Interviewer: A valine sits among the charged side chains of one helix in our target, a CsbD-like domain-containing protein from Chloroflexota. The binder is an antibody Fv, numbered sequentially along each chain.

Target: MDPTKDILQGKWPELKGQVQQKWGKLTDEDIARLSGKAEEFANLLQQRYRYGRVEADMEIRNWLRHPGKERAKA

Starting design: VH: QVQLQESGPGLVKPSQTLSLSCTVSGGSISSEDYIWSWIRQYPGKGLEWIGYILFDDFTSYNPSLKSRITISQHTSENQFSLKLNSVTVADTAVYYCARTGVYSEYGSAFDIWGQGTMVTVSS VL: QSVLTQPPSASGSPGQSVTISCTGTSSDIGGYDYVSWYQHHPGKAPKLIISEVSKRPSGVPDRFSGSKSGNTASLTVSGLQAEDEAEYYCSSDAIGGSAVFGGGTKLTVL

Modelled complex:
Amino acid sequence: MDPTKDILQGKWPELKGQVQQKWGKLTDEDIARLSGKAEEFANLLQQRYRYGRVEADMEIRNWLRHPGKERAKA
Amino acid sequence: QVQLQESGPGLVKPSQTLSLSCTVSGGSISSEDYIWSWIRQYPGKGLEWIGYILFDDFTSYNPSLKSRITISQHTSENQFSLKLNSVTVADTAVYYCARTGVYSEYGSAFDIWGQGTMVTVSS
Amino acid sequence: QSVLTQPPSASGSPGQSVTISCTGTSSDIGGYDYVSWYQHHPGKAPKLIISEVSKRPSGVPDRFSGSKSGNTASLTVSGLQAEDEAEYYCSSDAIGGSAVFGGGTKLTVL
């Protein structure tokens, strides 16, 4: 069981309204297709932001842990 | 020095579950700075990424294998494991574990690999 | 079958340069600057020699260099030495998954 994935699924109605604040390239239609599953969200970020999969996963995880905080790439 | 070593059976029968462990020495499986991957190499040809796990049990799986894969951490043994269900001859490969530094100077490359373990699926 | 295409073999004499290609699509090499190269001597663990297209990890000689143009990445080994005889694999991030790999190139030092 993945605690980060559980947070995303459990709080999706509240989080859904905040997604575009971080990821402005995502359209309303993009957001409407998401159901709170981390894999769907990561796939969308890979498509719109050309993130690698690790980057997409980390962006979602970091957003859920520390809203607004970004980690520096070495 | 961080080192990775794969272990598990070399021969598995079709329809059974392939189980492998990767033992980490010189470092901690619980580090939040690393992801821990499984990769396999088909006989005489290419490599295929299987999936990875993070310290908080977050997993990411190759979509072509997702329905058959489980990757787990075993923190007390400083190990992570691969289970691949319902194997066929097509799953015959050398299996590697590998590390990626999430925020390291190497980017998303696999900076440390195990030596690999050969797994043959045969009836 | 590998996702990325590499020549199955390459060769050169000591002191010469050899370039190994790795061709993908806009969904991997063309779309990401996360190309890596691995050196694999039989019986040993693969070793990372290039990351992020052109970066060398500490301890990798500067005679190894990497680049890309469009959908094709290249590894160049200059000043070829006997110990460079190995199999070389490229990899890239890709949409829909983590890493995709080439099929490997066996480099022979003549």
């Amino acid at each position: 069981m993945d605690p980060t994935k559980d947070i995303l699924q459990g709080k999706w109605p509240e989080l859904k309204g905040q997604v575009q604040q971080k990821w402005g390239k995502l359209t309303d239609e993009d957001i409407a297709r998401l159901s709170g599953k981390a894999e769907e969200f990561a796939n969308l970020l890979q498509q719109r932001y050309r993130y690698g999969r690790v980057e997409a996963d980390m962006e979602i995880r970091n957003w859920l842990r520390h809203p607004g905080k970004e980690r520096a790439k070495a | 020095q961080v080192q990775l070593q794969e272990s598990g059976p070399g021969l598995v029968k079709p329809s059974q579950t392939l189980s492998l462990s990767c033992t980490v020495s010189g470092g901690s499986i619980s580090s939040e700075d690393y992801i821990w991957s499984w990769i396999r190499q088909y006989p005489g040809k290419g490599l295929e990424w299987i999936g990875y796990i993070l310290f908080d049990d977050f997993t990411s799986y190759n979509p072509s294998l997702k329905s058959r894969i489980t990757i787990s951490q075993h923190t007390s043994e400083n190990q992570f494991s691969l289970k691949l269900n319902s194997v066929t001859v097509a799953d015959t490969a050398v299996y590697y574990c590998a590390r990626t530094g999430v925020y390291s100077e190497y980017g998303s490359a696999f900076d440390i690999w195990g030596q690999g373990t050969m797994v043959t699926v045969s009836s | 079958q590998s996702v990325l295409t590499q020549p199955p073999s390459a060769s050169g004499s000591p002191g010469q340069s050899v370039t190994i290609s790795c061709t993908g699509t806009s969904s991997d090499i063309g779309g990401y600057d996360y190309v890596s190269w691995y050196q694999h001597h039989p019986g040993k663990a693969p070793k990372l020699i290039i990351s992020e297209v052109s970066k060398r990890p500490s301890g990798v000689p500067d005679r190894f260099s990497g680049s890309k143009s469009g959908n094709t990445a290249s590894l160049t080994v200059s000043g070829l030495q006997a110990e460079d005889e190995a199999e070389y694999y490229c990899s890239s991030d890709a949409i829909g998954g983590s890493a995709v790999f080439g099929g490997g190139t066996k480099l022979t030092v003549l």

What kind of evidence do we have?

Designer: Every structure and outcome here is a computed prediction, with nothing measured experimentally.

Interviewer: The first trial takes heavy-chain tyrosine 52 to proline and tyrosine 103 to phenylalanine. What do they touch?

Designer: Tyr52 hydrogen-bonds to target Asp57, while Tyr103 bonds to target Asn62 and rests against Arg71. Predicted affinity decreases sharply, and no reliable pose emerges. Both hydroxyls disappear and proline may distort the loop, so the cause stays ambiguous.

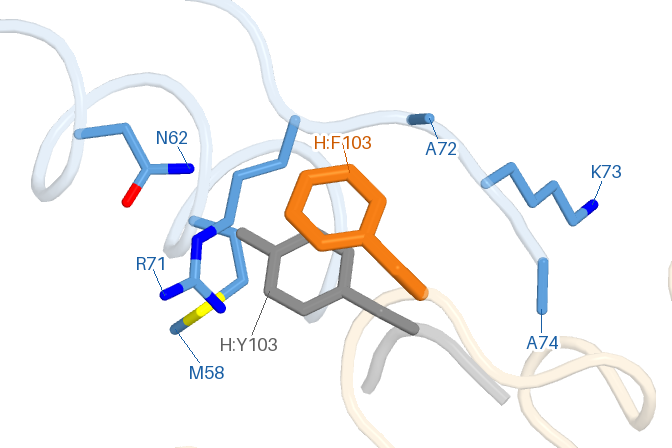
Heavy-chain tyrosine 103 to phenylalanine, overlaid on the earlier pose near target Asn62 and Arg71, with the old side chain gray, the new orange and the target blue. Here and below, any dashes link polar atoms that lie close in one sampled model; a bond that most other predictions lack is treated as absent in the text.

Interviewer: What about light-chain tyrosine 32 to aspartate with glycine 96 to asparagine?

Designer: Tyr32 lies against the target's Arg50–Tyr51–Gly52 loop; Gly96 grazes target Gln46. The variant scores far below the start. Its placement is uncertain, but losing the ring may matter.

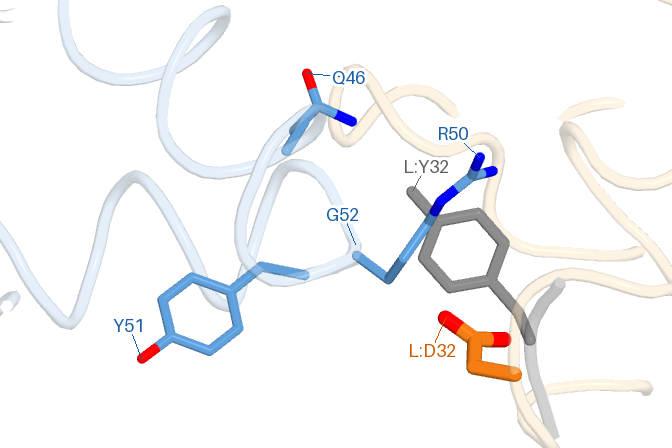
Light-chain tyrosine 32 to aspartate, overlaid on the earlier pose beside target Arg50, Tyr51 and Gly52.

Interviewer: And heavy-chain tyrosine 52 to arginine with aspartate 57 to glutamate?

Designer: Tyr52 holds target Asp57, while heavy-chain Asp57 brushes the target's N-terminus. The pair is predicted to impair binding. There is no dependable pose, though arginine's charge seems not to make up for the tyrosine.

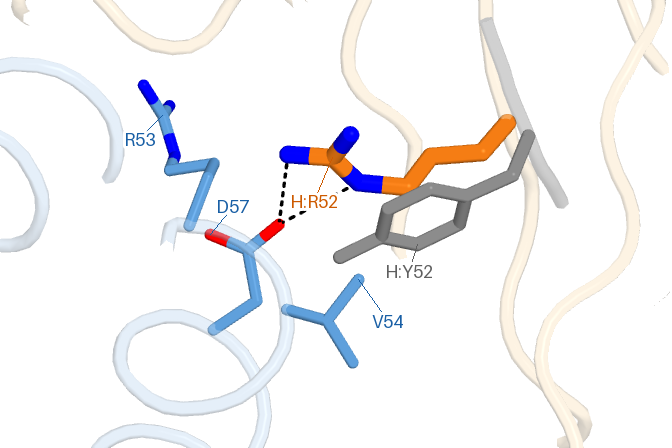
Heavy-chain tyrosine 52 to arginine, with target Arg53, Val54 and Asp57.

Interviewer: Light-chain aspartate 93 to tyrosine and isoleucine 95 to valine?

Designer: They contact target Gly52 and Gln47, respectively. Predicted affinity decreases, again without a trustworthy pose. Tyrosine may be too bulky there, or valine too short.

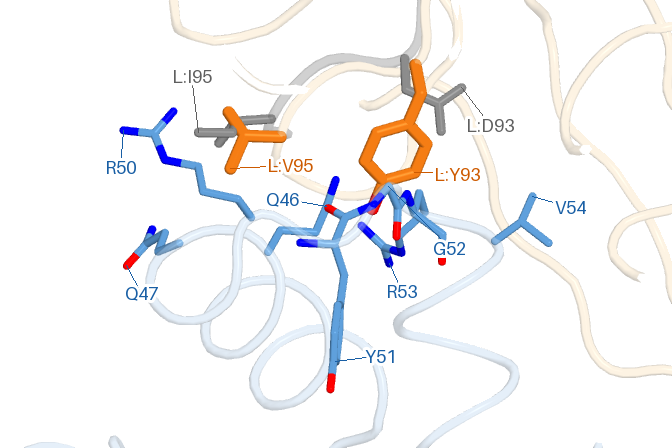
Light-chain aspartate 93 to tyrosine and isoleucine 95 to valine, overlaid on the earlier pose near target Gln47 and Gly52.

Interviewer: How about heavy-chain aspartate 57 to phenylalanine with light-chain glycine 97 to threonine?

Designer: The aspartate skims target Met1 and Asp2, and the glycine's backbone bonds to target Gln46. This is predicted to improve binding and becomes the running best. Both new residues touch only lightly, and light-chain Gly96 takes over the Gln46 bond. Removing a negative charge near Asp2 may help.

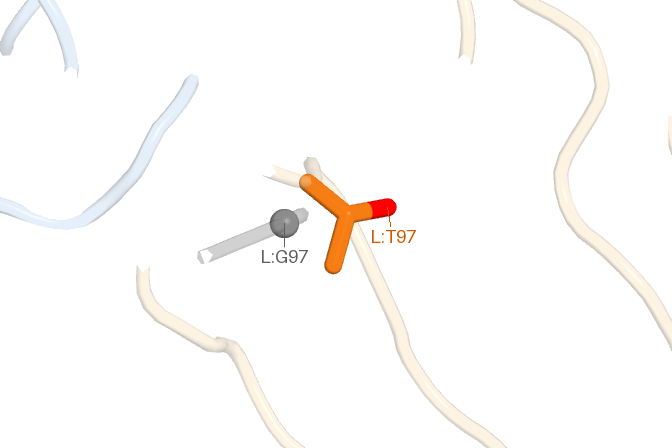
Light-chain glycine 97 to threonine, with no target residue near enough to draw.

Interviewer: From there, heavy-chain leucine 54 to aspartate and serine 60 to arginine?

Designer: Leu54 leans on target Met58, and Ser60 hydrogen-bonds to target Asp57. The variant is predicted to bind more weakly. Asp54 forms a salt bridge with target Arg61, and Arg60 with target Glu39 and Asp57, but Arg60 also approaches target Lys5 and Arg53. Repulsion may outweigh those gains.

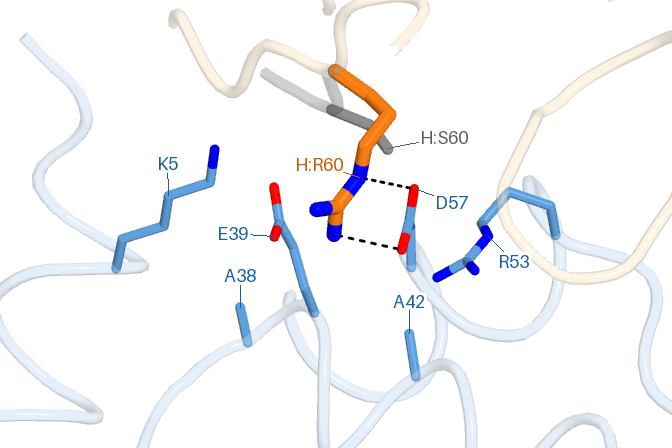
Heavy-chain serine 60 to arginine, among target Lys5, Glu39, Arg53 and Asp57.

Interviewer: Heavy-chain aspartate 56 to tyrosine with light-chain tyrosine 32 to glycine?

Designer: Asp56 pairs with target Arg61 and Arg65; Tyr32 covers the target loop and bonds to Gln46 and Tyr51's backbone. The result scores below the running best. Tyr56 finds no lasting contact and Gly32 only grazes Arg50, so either loss could be responsible.

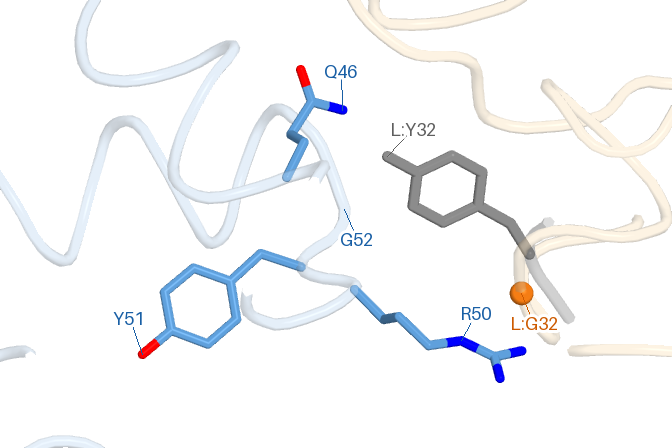
Light-chain tyrosine 32 to glycine, beside target Gln46, Arg50, Tyr51 and Gly52.

Interviewer: What if heavy-chain leucine 54 and valine 102 both go to glycine?

Designer: Both rest on target Met58. Predicted affinity is essentially unchanged, so the running best stays. Neither glycine keeps a steady contact, suggesting that this packing contributes little or that new light-chain contacts compensate.

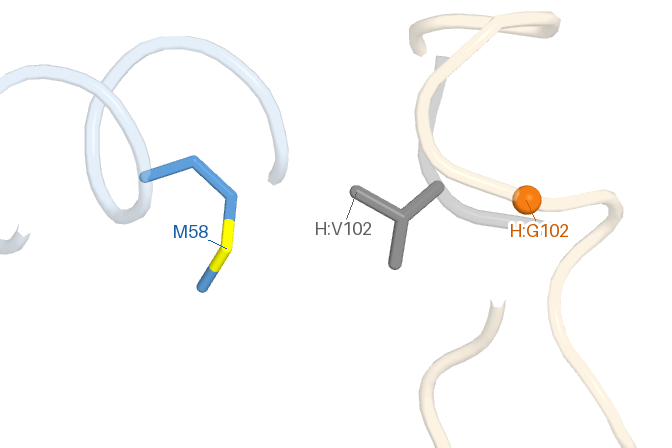
Heavy-chain valine 102 to glycine, beside target Met58.

Interviewer: Heavy-chain isoleucine 35 to valine with light-chain tyrosine 32 to phenylalanine?

Designer: Ile35 meets target Val54, and Tyr32 packs and hydrogen-bonds at the target loop. Predicted affinity increases, and both mutations are kept. Val35 still meets Val54, Phe32 rests on Arg50 and Tyr51, and heavy-chain Tyr52 gains a bond to target Arg53's backbone. The ring at 32 apparently matters more than its hydroxyl.

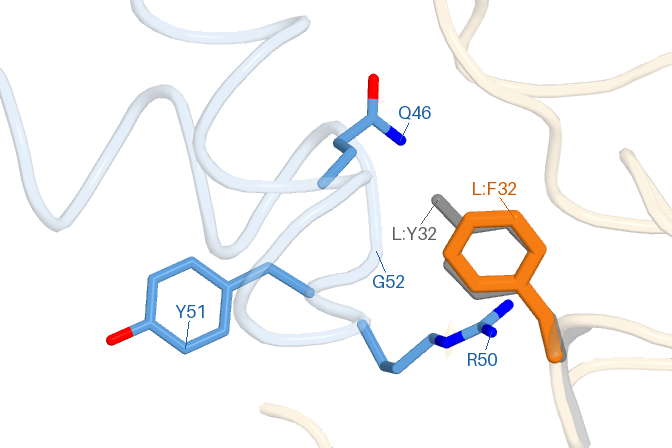
Light-chain tyrosine 32 to phenylalanine, with target Gln46, Arg50, Tyr51 and Gly52.

Interviewer: Then heavy-chain valine 35 to proline and light-chain glycine 31 to valine?

Designer: Val35 touches target Val54, and Gly31's backbone bonds to target Arg50. The variant scores about level with the running best and is not adopted. Proline keeps the Val54 contact, while Val31 packs against Arg50 instead of bonding, perhaps an even trade.

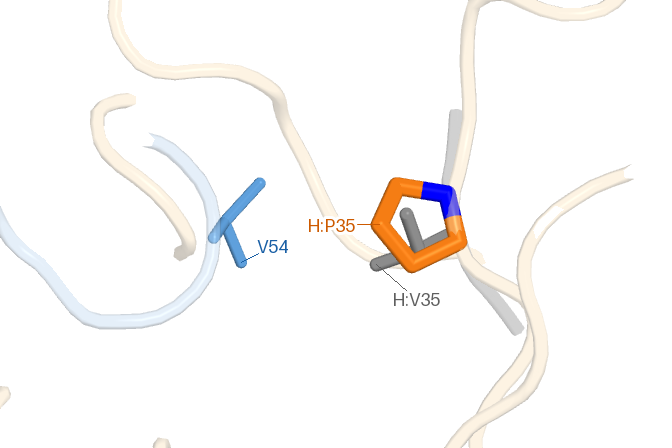
Heavy-chain valine 35 to proline, beside target Val54.

Interviewer: Heavy-chain leucine 54 to phenylalanine and phenylalanine 55 to serine?

Designer: Leu54 sits against target Met58, and Phe55 against target Arg61. This design is predicted to bind more tightly and becomes the running best. Phe54 spans target Val54, Asp57 and Arg61, while Ser55 hardly reaches Arg61. Heavy-chain Glu32 also gains a salt bridge to target Arg65. A ring probably covers this helix face better from position 54.

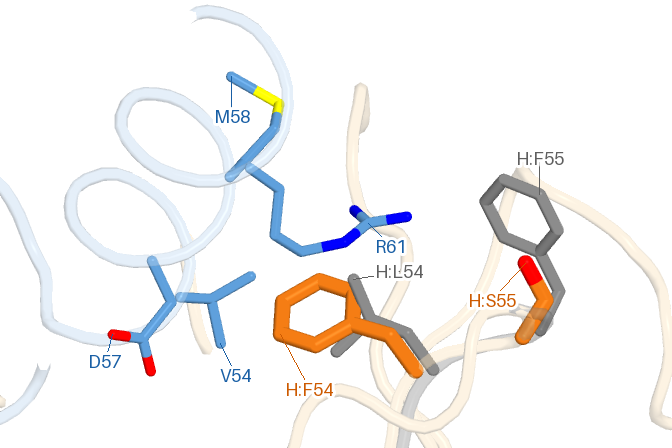
Heavy-chain leucine 54 to phenylalanine and phenylalanine 55 to serine, with target Val54, Asp57, Met58 and Arg61.

Interviewer: Heavy-chain glutamate 105 to lysine with light-chain serine 98 to glycine?

Designer: Glu105 has no stable target contact, and Ser98 brushes target Arg53 and Val54. Predicted affinity holds steady, and neither is kept. Lys105 remains unengaged and Gly98 skims Arg53, so both positions look peripheral.

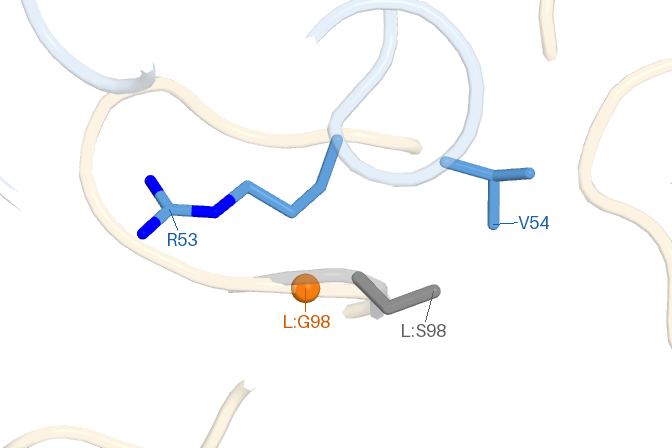
Light-chain serine 98 to glycine, near target Arg53 and Val54.

Interviewer: Heavy-chain phenylalanine 58 to leucine with light-chain isoleucine 95 to arginine?

Designer: Phe58 contacts target Thr4, Lys5, Ala38, Asp57 and Arg61; Ile95 lies on target Asn43 and Gln47. Together the mutations are predicted to impair binding severely. Leu58 retains Thr4 and Arg61, Arg95 retains Gln47, and heavy-chain Glu32 loses its salt bridge. Reduced packing at either position could explain it.

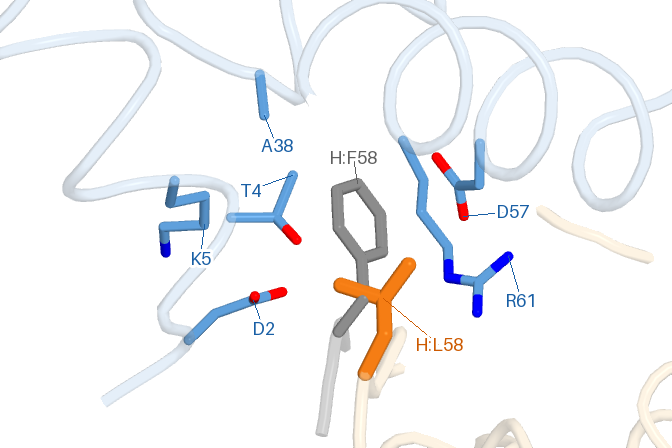
Heavy-chain phenylalanine 58 to leucine, near target Thr4, Lys5, Ala38, Asp57 and Arg61.

Interviewer: And heavy-chain phenylalanine 58 to leucine with light-chain threonine 97 to tyrosine?

Designer: Phe58 has that same broad footprint, and Thr97 grazes target Gln46 and Arg53. This scores roughly even with the running best, which stands. Leu58 touches Thr4, Lys5 and Arg61, and Tyr97 remains marginal. Leucine seems tolerable, pointing to light-chain Arg95 as the likelier problem in the previous trial.

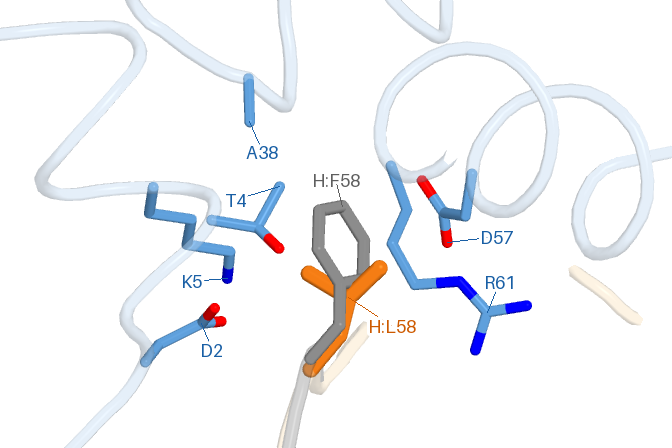
Heavy-chain phenylalanine 58 to leucine, with target Asp2, Thr4, Lys5 and Arg61.

Interviewer: Light-chain aspartate 93 to leucine and threonine 97 to glutamine?

Designer: Asp93 touches target Gly52 and bonds to Arg53's backbone, while Thr97 makes only glancing contact. Predicted affinity decreases steeply. Leu93 keeps the packing but loses the bond, Gln97 stays marginal, and heavy-chain Tyr52 loses its bonds to the target backbone. Since position 97 accepts tyrosine, losing the aspartate is the likelier cause.

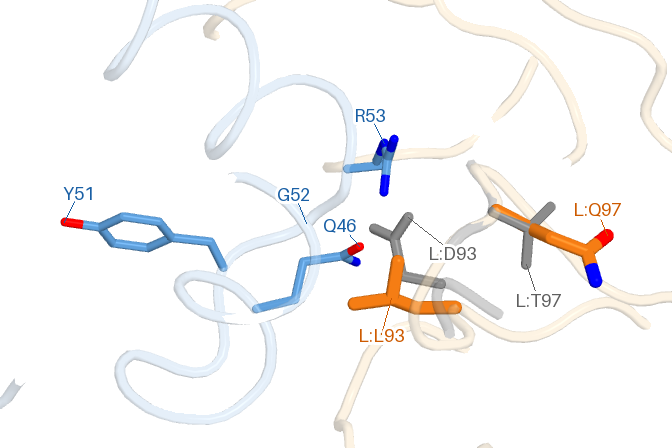
Light-chain aspartate 93 to leucine and threonine 97 to glutamine, near target Gln46, Gly52 and Arg53.

Interviewer: Heavy-chain phenylalanine 54 to leucine with serine 55 to methionine?

Designer: Phe54 covers target Val54, Asp57 and Arg61, which Ser55 just brushes. The variant is predicted to bind more weakly. Leu54 returns to target Met58, Met55 meets Arg61, and heavy-chain Glu32 loses its salt bridge. This supports a ring at 54, though neither mutation is tested alone.

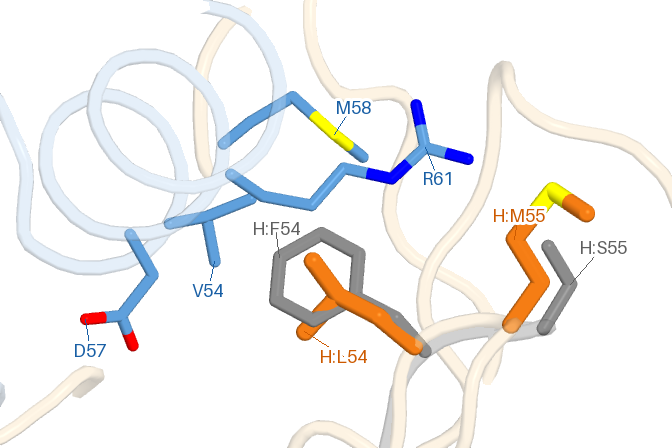
Heavy-chain phenylalanine 54 to leucine and serine 55 to methionine, with target Val54, Asp57, Met58 and Arg61.

Interviewer: Which design comes out best overall?

Designer: The one with heavy-chain Val35, Phe54, Ser55 and Phe57, plus light-chain Phe32 and Thr97. It scores far above the start, with moderate confidence in its predicted interface.

Final design: VH: QVQLQESGPGLVKPSQTLSLSCTVSGGSISSEDYVWSWIRQYPGKGLEWIGYIFSDFFTSYNPSLKSRITISQHTSENQFSLKLNSVTVADTAVYYCARTGVYSEYGSAFDIWGQGTMVTVSS VL: QSVLTQPPSASGSPGQSVTISCTGTSSDIGGFDYVSWYQHHPGKAPKLIISEVSKRPSGVPDRFSGSKSGNTASLTVSGLQAEDEAEYYCSSDAIGTSAVFGGGTKLTVL

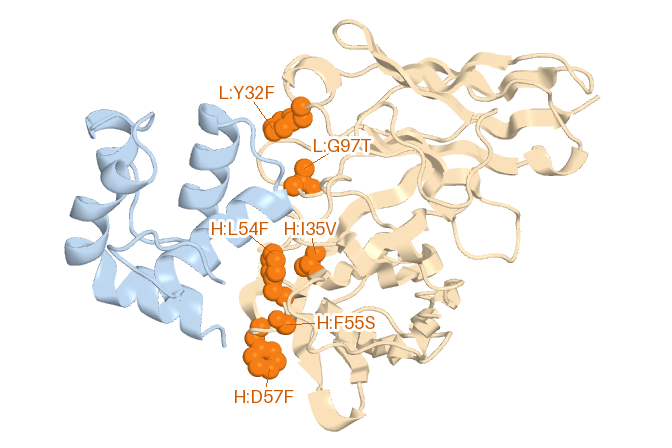
The final complex, with the target pale blue, the binder pale orange and the mutated side chains as orange spheres.

Interviewer: So what does this target want from a binder?

Designer: Every trial pairs mutations, so individual preferences are inferences. Along the target helix bearing Val54, Asp57 and Arg61, the predictions favor heavy-chain tyrosine at 52 for hydrogen bonding, an aromatic ring at 54 beside a small 55, and hydrophobic side chains at 35 and 58. Acidic heavy-chain residues 32 and 56 complement target Arg65 and Arg61.

On the light chain, they favor a ring at 32 against the target loop, aspartate at 93 for target Arg53's backbone, and isoleucine at 95 against target Asn43 and Gln47. They disfavor stripping those features or placing arginine at heavy-chain 60 or light-chain 95, even where it makes new salt bridges, as it does at 60.